Engineer: What surface of the target does the binder cover?

Analyst: The target is an 8-oxo-dGTP diphosphatase from Actinopolymorpha. The binder, a 69-residue miniprotein, pairs with an exposed strand and reaches onto the helices on either side. The surface mixes hydrophobic side chains with arginines. Structures and binding effects alike are computational estimates that await testing in the lab.

Engineer: Here is the target: MPDDQPRSPDVTRRRVCAVILRDAKVLMVRHVENTREYWTLPGGGVEDGETLEEAVLREVREETGLAGTVGGLLYLRRHRTPDGVPAAETCFLVKVDPAAVATTGFDPELAADAQVITAVAWHPLANLHADRQVGLAIPALRRLSR

And the starting binder, our first template: MTIFDVLRENSGQSVEPLDGDSDDNIVFYVPDSVFQDASRKLGGVTYDEFADFFFENIKEPRDLIRSLQ

Backbone model:
């Protein structure tokens, strides 16, 4: 079909992400997209009809297998994606059962070699001060932990 | 009463852009307690409505910061 060209991209894309803490570590997911590999917070786009809270909890479940609750707002960010699309990001603290075991998410609509999320892992918070998302969350995390 | 009024009562809640003067990367550090205060005082403001205030209605973050001082 020759109509795979995108519609006008001037609408701001709404996104969410989650900080999940355990033992001074943050749960991160590894993305492999367009020959790029990077670790990022669990998260993704907000779907039509979905609240920000619903979106972040859905993305956490899809990407890490964890069920959670929203524990508080950490930051709001307005930016552009690498593709130049305007984005509005809401970052939440997400609380999970301390005994729950994270598992790498699987998108059943994608082939195994086309999966975008390829690993989950706990990264020490101390190593993430320069991370573009976690570094932004650290001041807010200090306020909540008090 | 408006979301702006709640922000003013809680002493300024935005920070400078991550890359300084970049219009392409603007971050607002707003404590969750300020959101909770807004929800309580404004009759159940949602995170969606609260976030929308920042994303859709703040043209210049530096002007917001000055207005909250």
């Amino acid at each position: 079909m020759p109509d795979d060209q995108p519609r006008s991209p001037d609408v701001t894309r709404r996104r969410v992400c989650a900080v999940i803490l355990r033992d001074a570590k943050v749960l991160m997911v590894r993305h492999v997209e367009n020959t790029r590999e990077y670790w990022t917070l669990p998260g993704g786009g907000v779907e039509d009809g979905e609240t920000l809270e619903e979106a972040v909890l859905r993305e956490v479940r899809e990407e890490t297998g964890l069920a959670g609750t929203v524990g508080g707002l950490l930051y709001l960010r307005r930016h552009r994606t690498p593709d130049g699309v305007p984005a509005a990001e809401t970052c939440f603290l997400v609380k999970v059962d301390p005994a729950a075991v994270a598992t790498t998410g699987f998108d059943p609509e994608l082939a195994a070699d086309a999966q975008v999320i390829t690993a989950v892992a706990w990264h020490p918070l101390a190593n993430l001060h320069a991370d573009r998302q976690v570094g932004l969350a650290i001041p807010a995390l200090r306020r909540l932990s008090r | 009463m408006t979301i702006f009024d709640v922000l003013r009562e809680n002493s300024g809640q935005s920070v400078e852009p991550l890359d300084g003067d970049s219009d392409d990367n603007i971050v607002f550090y707003v404590p969750d307690s300020v959101f909770q205060d807004a929800s309580r005082k404004l009759g159940g403001v949602t995170y969606d409505e609260f976030a929308d205030f920042f994303f859709e209605n703040i043209k210049e973050p530096r002007d917001l910061i000055r207005s909250l001082q």

How do they fit together?

Analyst: Binder I26 and F28, in its second strand, form backbone hydrogen bonds with target R78 and L76. Binder V27 and Y29 cover target Y75 and L136, while the binder's third helix runs across target L52, L73, L76 and F92.

Engineer: What does V30L do, in the loop after that strand?

Analyst: It is predicted to diminish binding. Binder V30 grazes target L73, and leucine adds only glancing contact with L74 and L76. Binder Y29 trades target Y75 and L136 for A140 and R143, suggesting that the added bulk dislodges this neighbor.

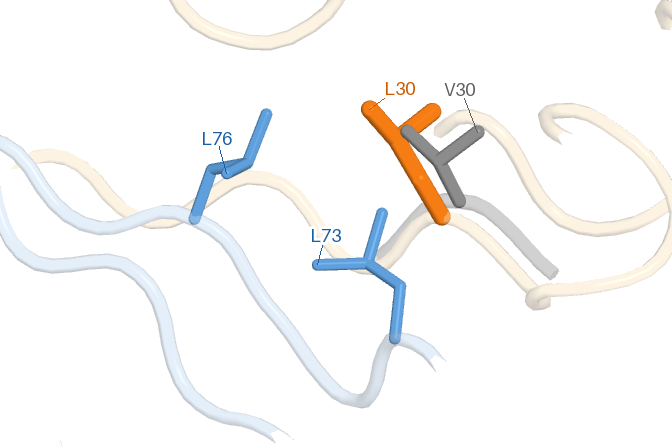
V30L beside target L73 and L76, with the old side chain gray, the new one orange and target residues blue. The close-ups each come from a single predicted structure, whose polar contacts are dashed; the text follows the consensus of the predictions, so the two can differ.

Engineer: And F28L, in the strand itself?

Analyst: Predicted binding is weaker. Leucine keeps the backbone bond to target L76 but loses the ring's side-chain contact with it, probably for lack of reach. A new salt bridge from binder E16 to target R143 does not compensate.

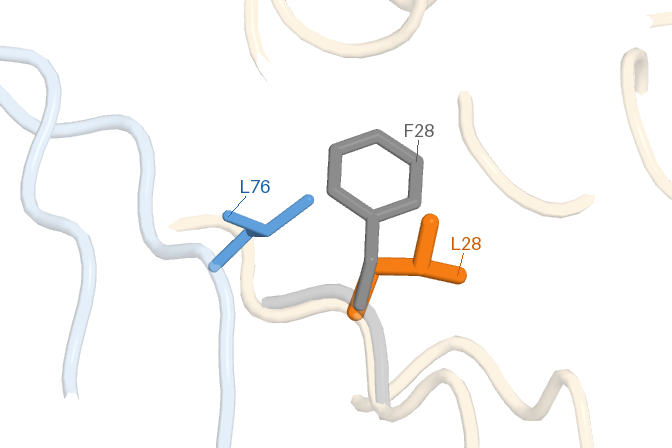
F28L with target L76.

Engineer: How does the loop swap P31V fare?

Analyst: It is inferior by the score. Valine rests against target R143, which proline only brushes, but binder Y29 loses its contact with target Y75 and its hydrogen bond to the L136 backbone. Proline's rigidity may help position that tyrosine.

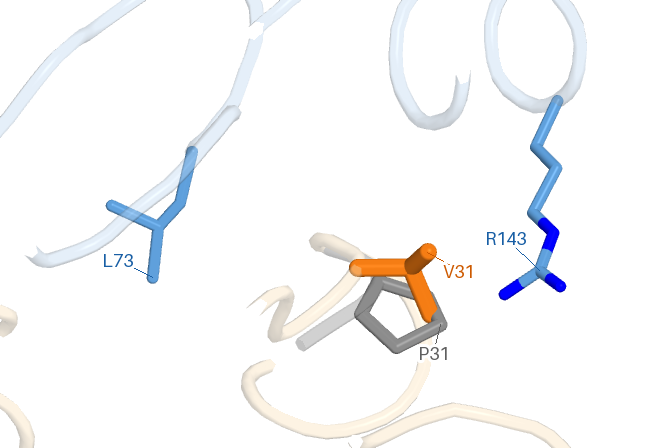
P31V near target L73 and R143.

Engineer: What about P61V+R62K, in the fourth helix?

Analyst: The pair is predicted to boost binding and becomes the template. Binder P61 skims target R78, and neither new residue holds a target contact. Binder D24 gains a salt bridge to target R78, while hydrogen bonds from binder D24, N25 and I58 disappear. The benefit may be indirect, and neither swap can be credited alone.

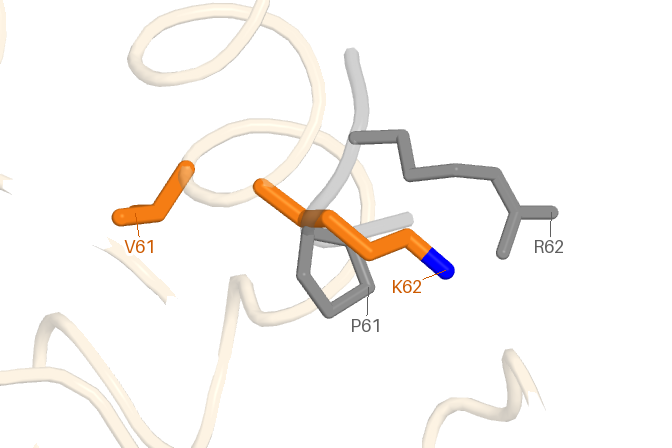
P61V+R62K, with the old binder overlaid on the new pose and no target residue close enough to draw.

Engineer: Next is F54L, in the third helix.

Analyst: Predicted binding is essentially unchanged, so the template stays. Leucine makes less contact with target L76 than the ring does, but the pose shifts and binder A51 meets L76. Other gains and losses seem to cancel.

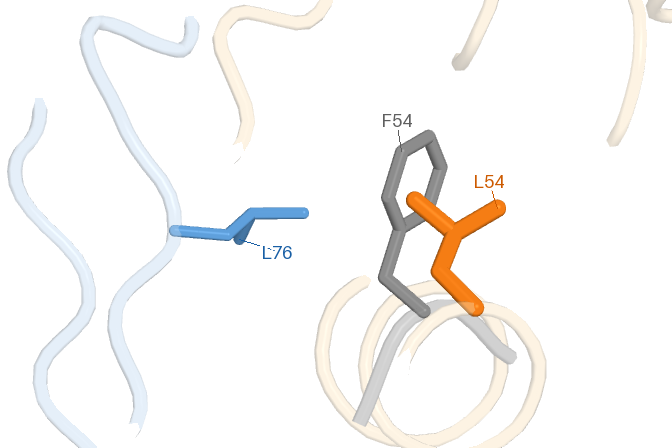
F54L with target L76.

Engineer: What happens with F28V?

Analyst: It is predicted to bind much worse. The backbone bond to target L76 survives without the side-chain contact, and binder V27 leaves target Y75. Valine generally suits strands, so its small size is the likelier problem.

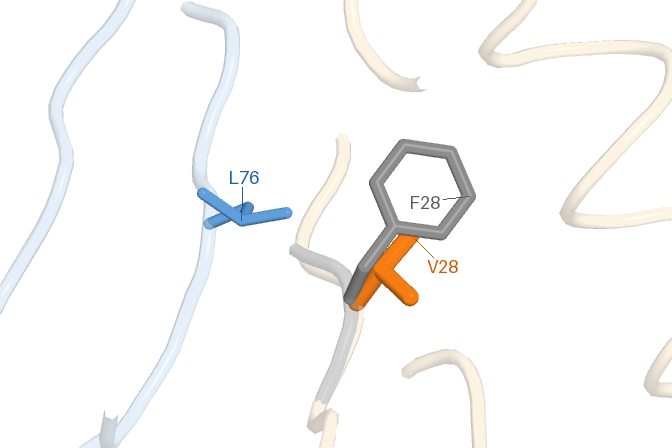
F28V with target L76.

Engineer: And A51I+F55D, both in the third helix?

Analyst: The predicted effect is negative. Isoleucine settles against target L52 and L76, which alanine hardly reaches. Aspartate forms a salt bridge with target R78, but gives up the ring's spread over L76, R77, R78 and A88. That lost coverage may outweigh both gains, though the swaps are not separated.

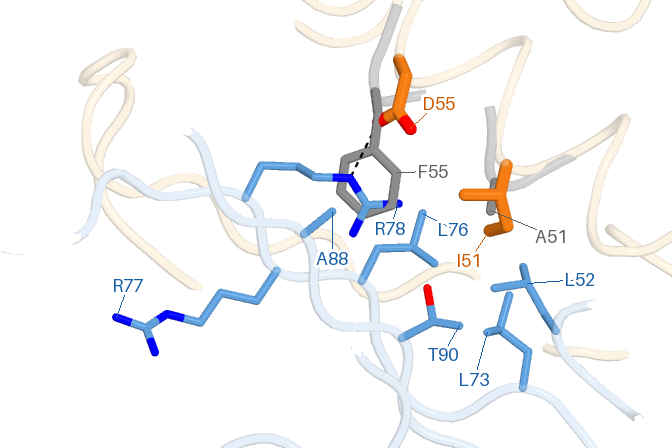
A51I+F55D among target L52, L73, L76, R77, R78, A88 and T90.

Engineer: What of D23E+V27D, in the second strand and the loop before it?

Analyst: Together they are inferior by the score. Binder position 23 only grazes target R78 either way. At 27, aspartate pairs with target R77 and still touches L136, but loses valine's contact with Y75. A charge may sit poorly on this partly hydrophobic patch, although either swap could contribute.

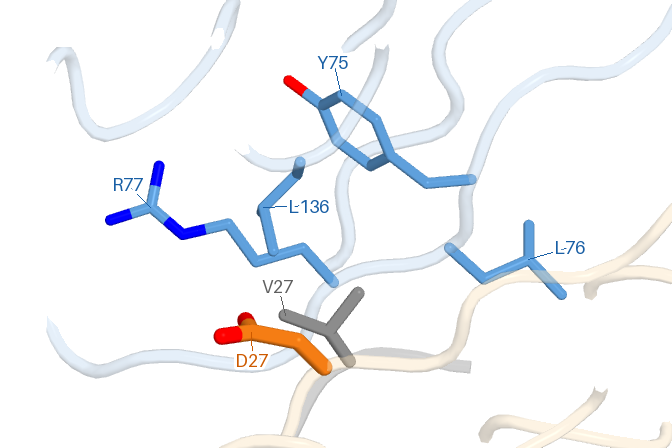
V27D with target Y75, L76, R77 and L136.

Engineer: How does F28L do on the present template?

Analyst: Predicted binding is far weaker. Again only the backbone bond to target L76 remains, and, as with valine, binder V27 comes off target Y75. The ring may help seat the whole strand.

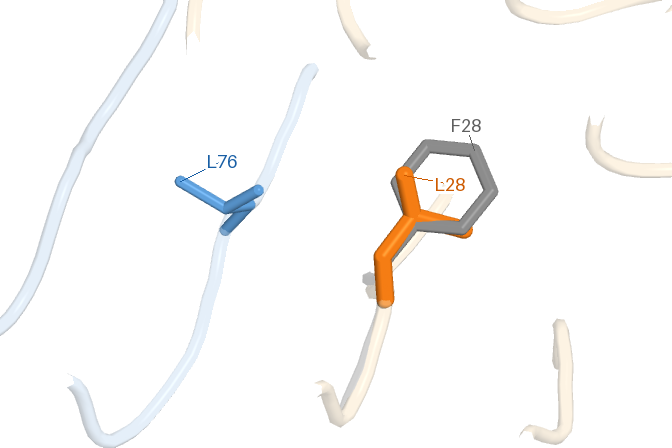
F28L on this template, with target L76.

Engineer: And the loop swap D19N?

Analyst: The predicted effect is neutral, and the swap is not kept. Neither side chain has a lasting target contact, so removing the charge apparently matters little.

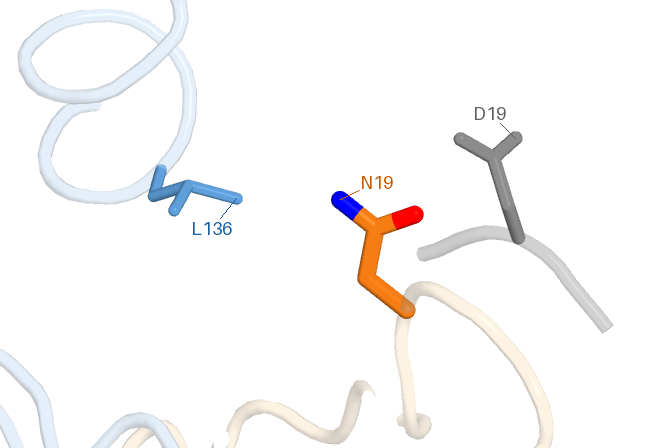
D19N near target L136, with the old binder overlaid on the new pose.

Engineer: What about D19S+Y47K, which also changes the third helix?

Analyst: This step is predicted to diminish binding sharply. Binder position 19 remains out of contact. Lysine keeps tyrosine's contacts with target E53 and F92 and adds a salt bridge to E53, but loses L73, as does binder D32. Removing the ring is the likelier cause, though serine is not tested alone.

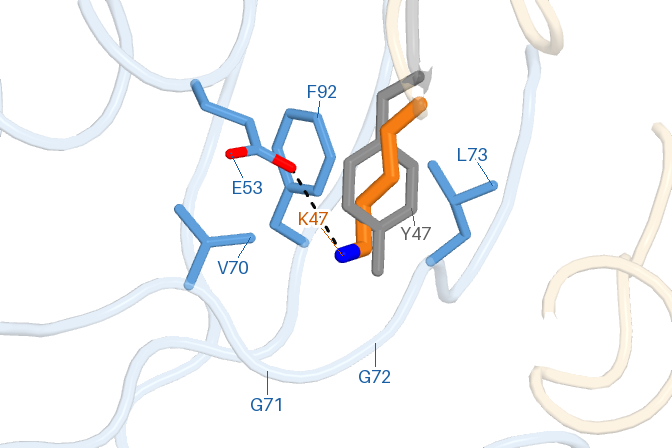
Y47K with target E53, V70, G71, G72, L73 and F92.

Engineer: What does N25D do, just before the second strand?

Analyst: It is about level by the score, so the template stands. Asparagine brushes target R78 and H79, whereas aspartate forms a salt bridge with R77. Binder F28 loses side-chain contact with target L76, perhaps offsetting that gain.

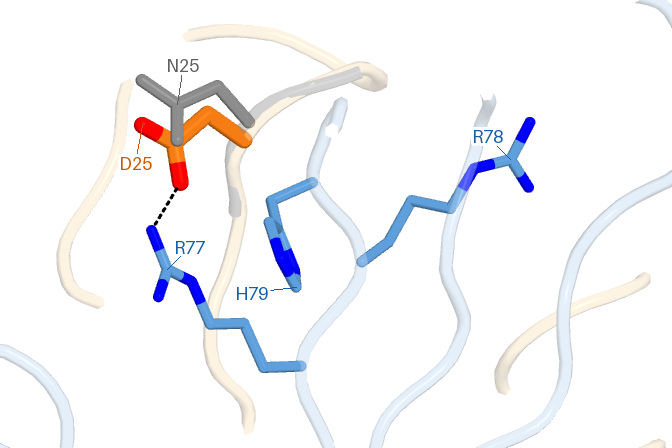
N25D with target R77, R78 and H79.

Engineer: And F55V+I58Q, in the third and fourth helices?

Analyst: The design is predicted to bind worse. Glutamine lies against target R78, as isoleucine does. Valine loses the ring's hold on target L76 and R77 and only skims T12, R78 and A88. Reduced coverage is a plausible cause, but the glutamine may share the cost.

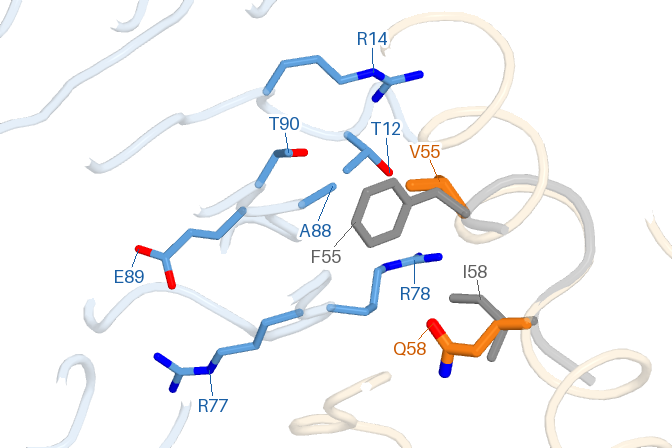
F55V+I58Q with target T12, R14, R77, R78, A88, E89 and T90.

Engineer: How about D32E, in the second helix?

Analyst: It is superior by the score and joins the template. Glutamate keeps the contact with target G72 and the hydrogen bond to the L73 backbone, though it no longer rests against L73. Binder L18 meets target L136 and binder N25 bonds to target R77, while binder F28 loses its side-chain contact with target L76. The longer side chain may let the binder settle while preserving that hydrogen bond.

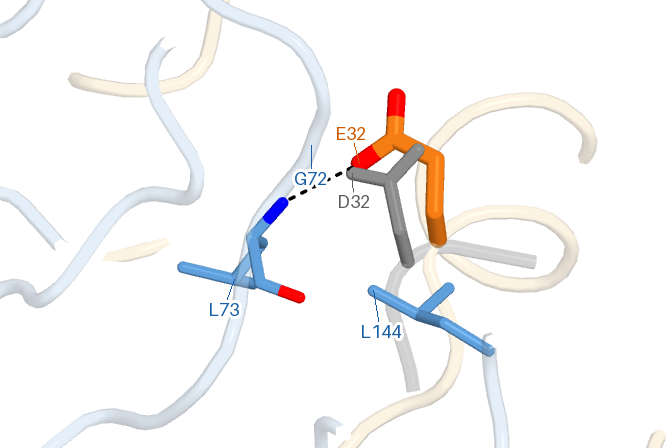
D32E with target G72, L73 and L144.

Engineer: What does F55A do by itself?

Analyst: The predicted effect is strongly negative. The ring's contacts across target L76, R77, R78 and A88 give way to a backbone hydrogen bond to R78, and binder I26 stops resting on that arginine. This single swap supports the need for a large side chain here.

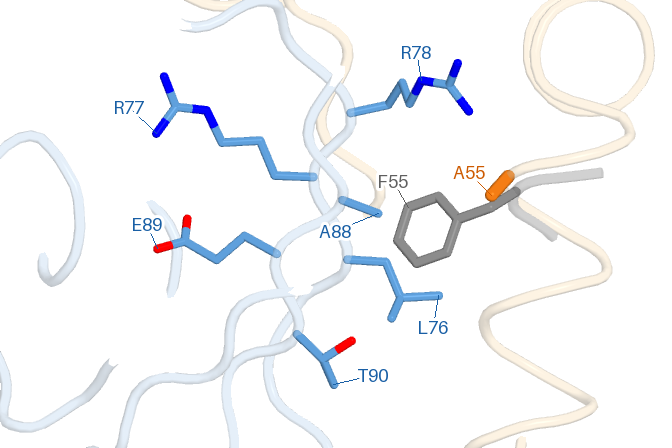
F55A with target L76, R77, R78, A88, E89 and T90.

Engineer: And E16V+P17N, in the first strand?

Analyst: Predicted binding is weaker. Neither position holds a target contact before or after, but neighboring binder L18 loses target L136. A change in local backbone shape could be responsible, though the contacts do not establish it.

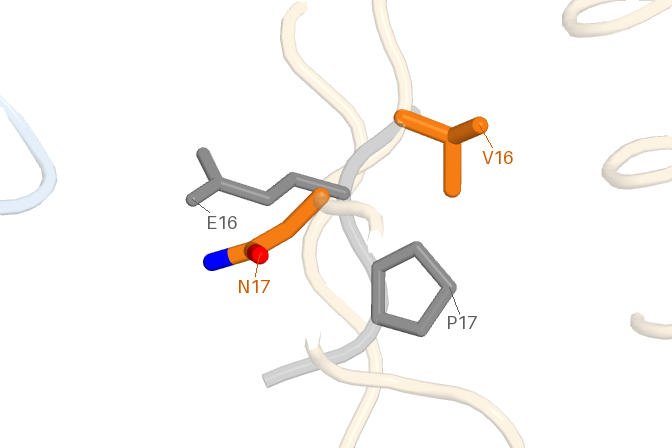
E16V+P17N, with no target residue close enough to draw.

Engineer: What does N25D do with D32E in place?

Analyst: Here it is predicted to bind far worse. Asparagine now already hydrogen-bonds to target R77, so aspartate's salt bridge replaces an existing bond, and binder I26 loses its side-chain contact with target R78. That may explain the contrast with the earlier neutral result.

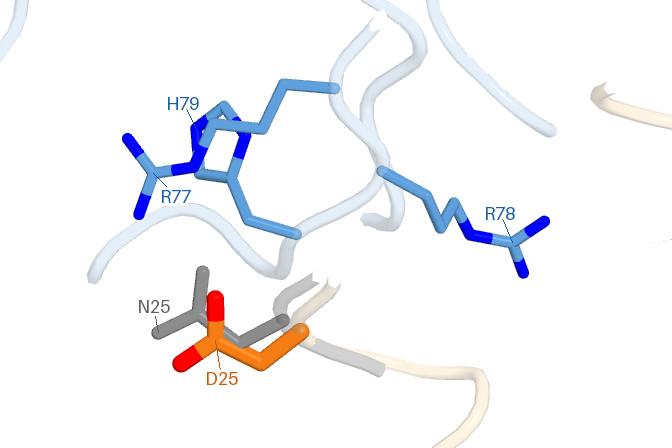
N25D on this template, with target R77, R78 and H79.

Engineer: And I58D, in the fourth helix?

Analyst: It is far inferior by the score. Aspartate stays against target R78 and adds a salt bridge. However, binder I26 slips off that arginine, and binder Y29 loses target Y75 and its bond to the L136 backbone. Isoleucine may support the strand by covering the arginine's hydrocarbon stem.

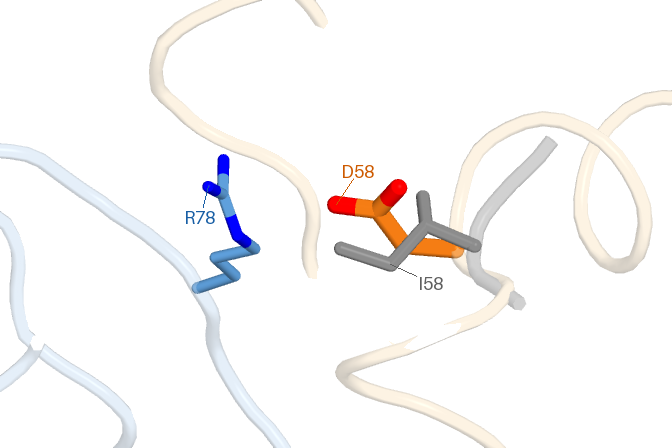
I58D with target R78.

Engineer: Which design comes out best?

Analyst: The one carrying P61V+R62K+D32E. It is predicted to bind much better than the start, and its interface is modelled with confidence.

Its sequence is: MTIFDVLRENSGQSVEPLDGDSDDNIVFYVPESVFQDASRKLGGVTYDEFADFFFENIKEVKDLIRSLQ

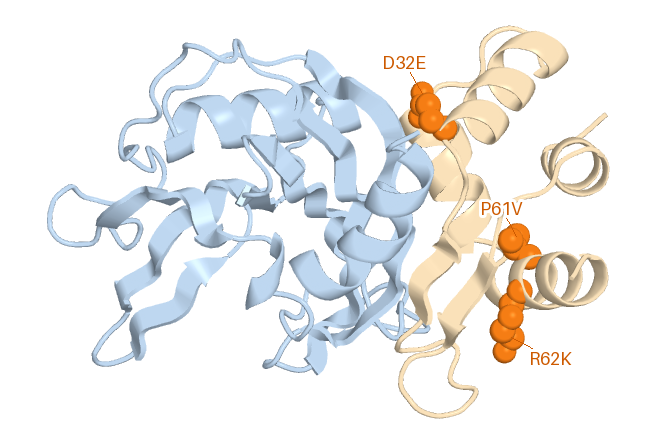
The final complex, with the target pale blue, the binder pale orange and side chains that differ from the start as orange spheres.

Engineer: So what does this target want from a binder?

Analyst: The predictions favor a strand paired through binder I26 and F28 with target R78 and L76, with hydrophobic V27 and aromatic Y29 covering target Y75 and L136. They favor phenylalanine at binder 28, even though its side-chain contact comes and goes, and at 55, where it spans target L76 to R78 and A88. Binder 54 tolerates leucine.

Around that core, they favor glutamate at binder 32 reaching the target L73 backbone, isoleucine at 58 and asparagine at 25 beside the arginines, and probably tyrosine at 47 against target F92. The V61 and K62 pair is worth keeping too.

They argue against shrinking binder 28 or 55, enlarging V30 or replacing P31. They also discourage adding charges merely to match the target's, since no swap that gives the changed residue a new salt bridge is part of a step predicted to improve binding.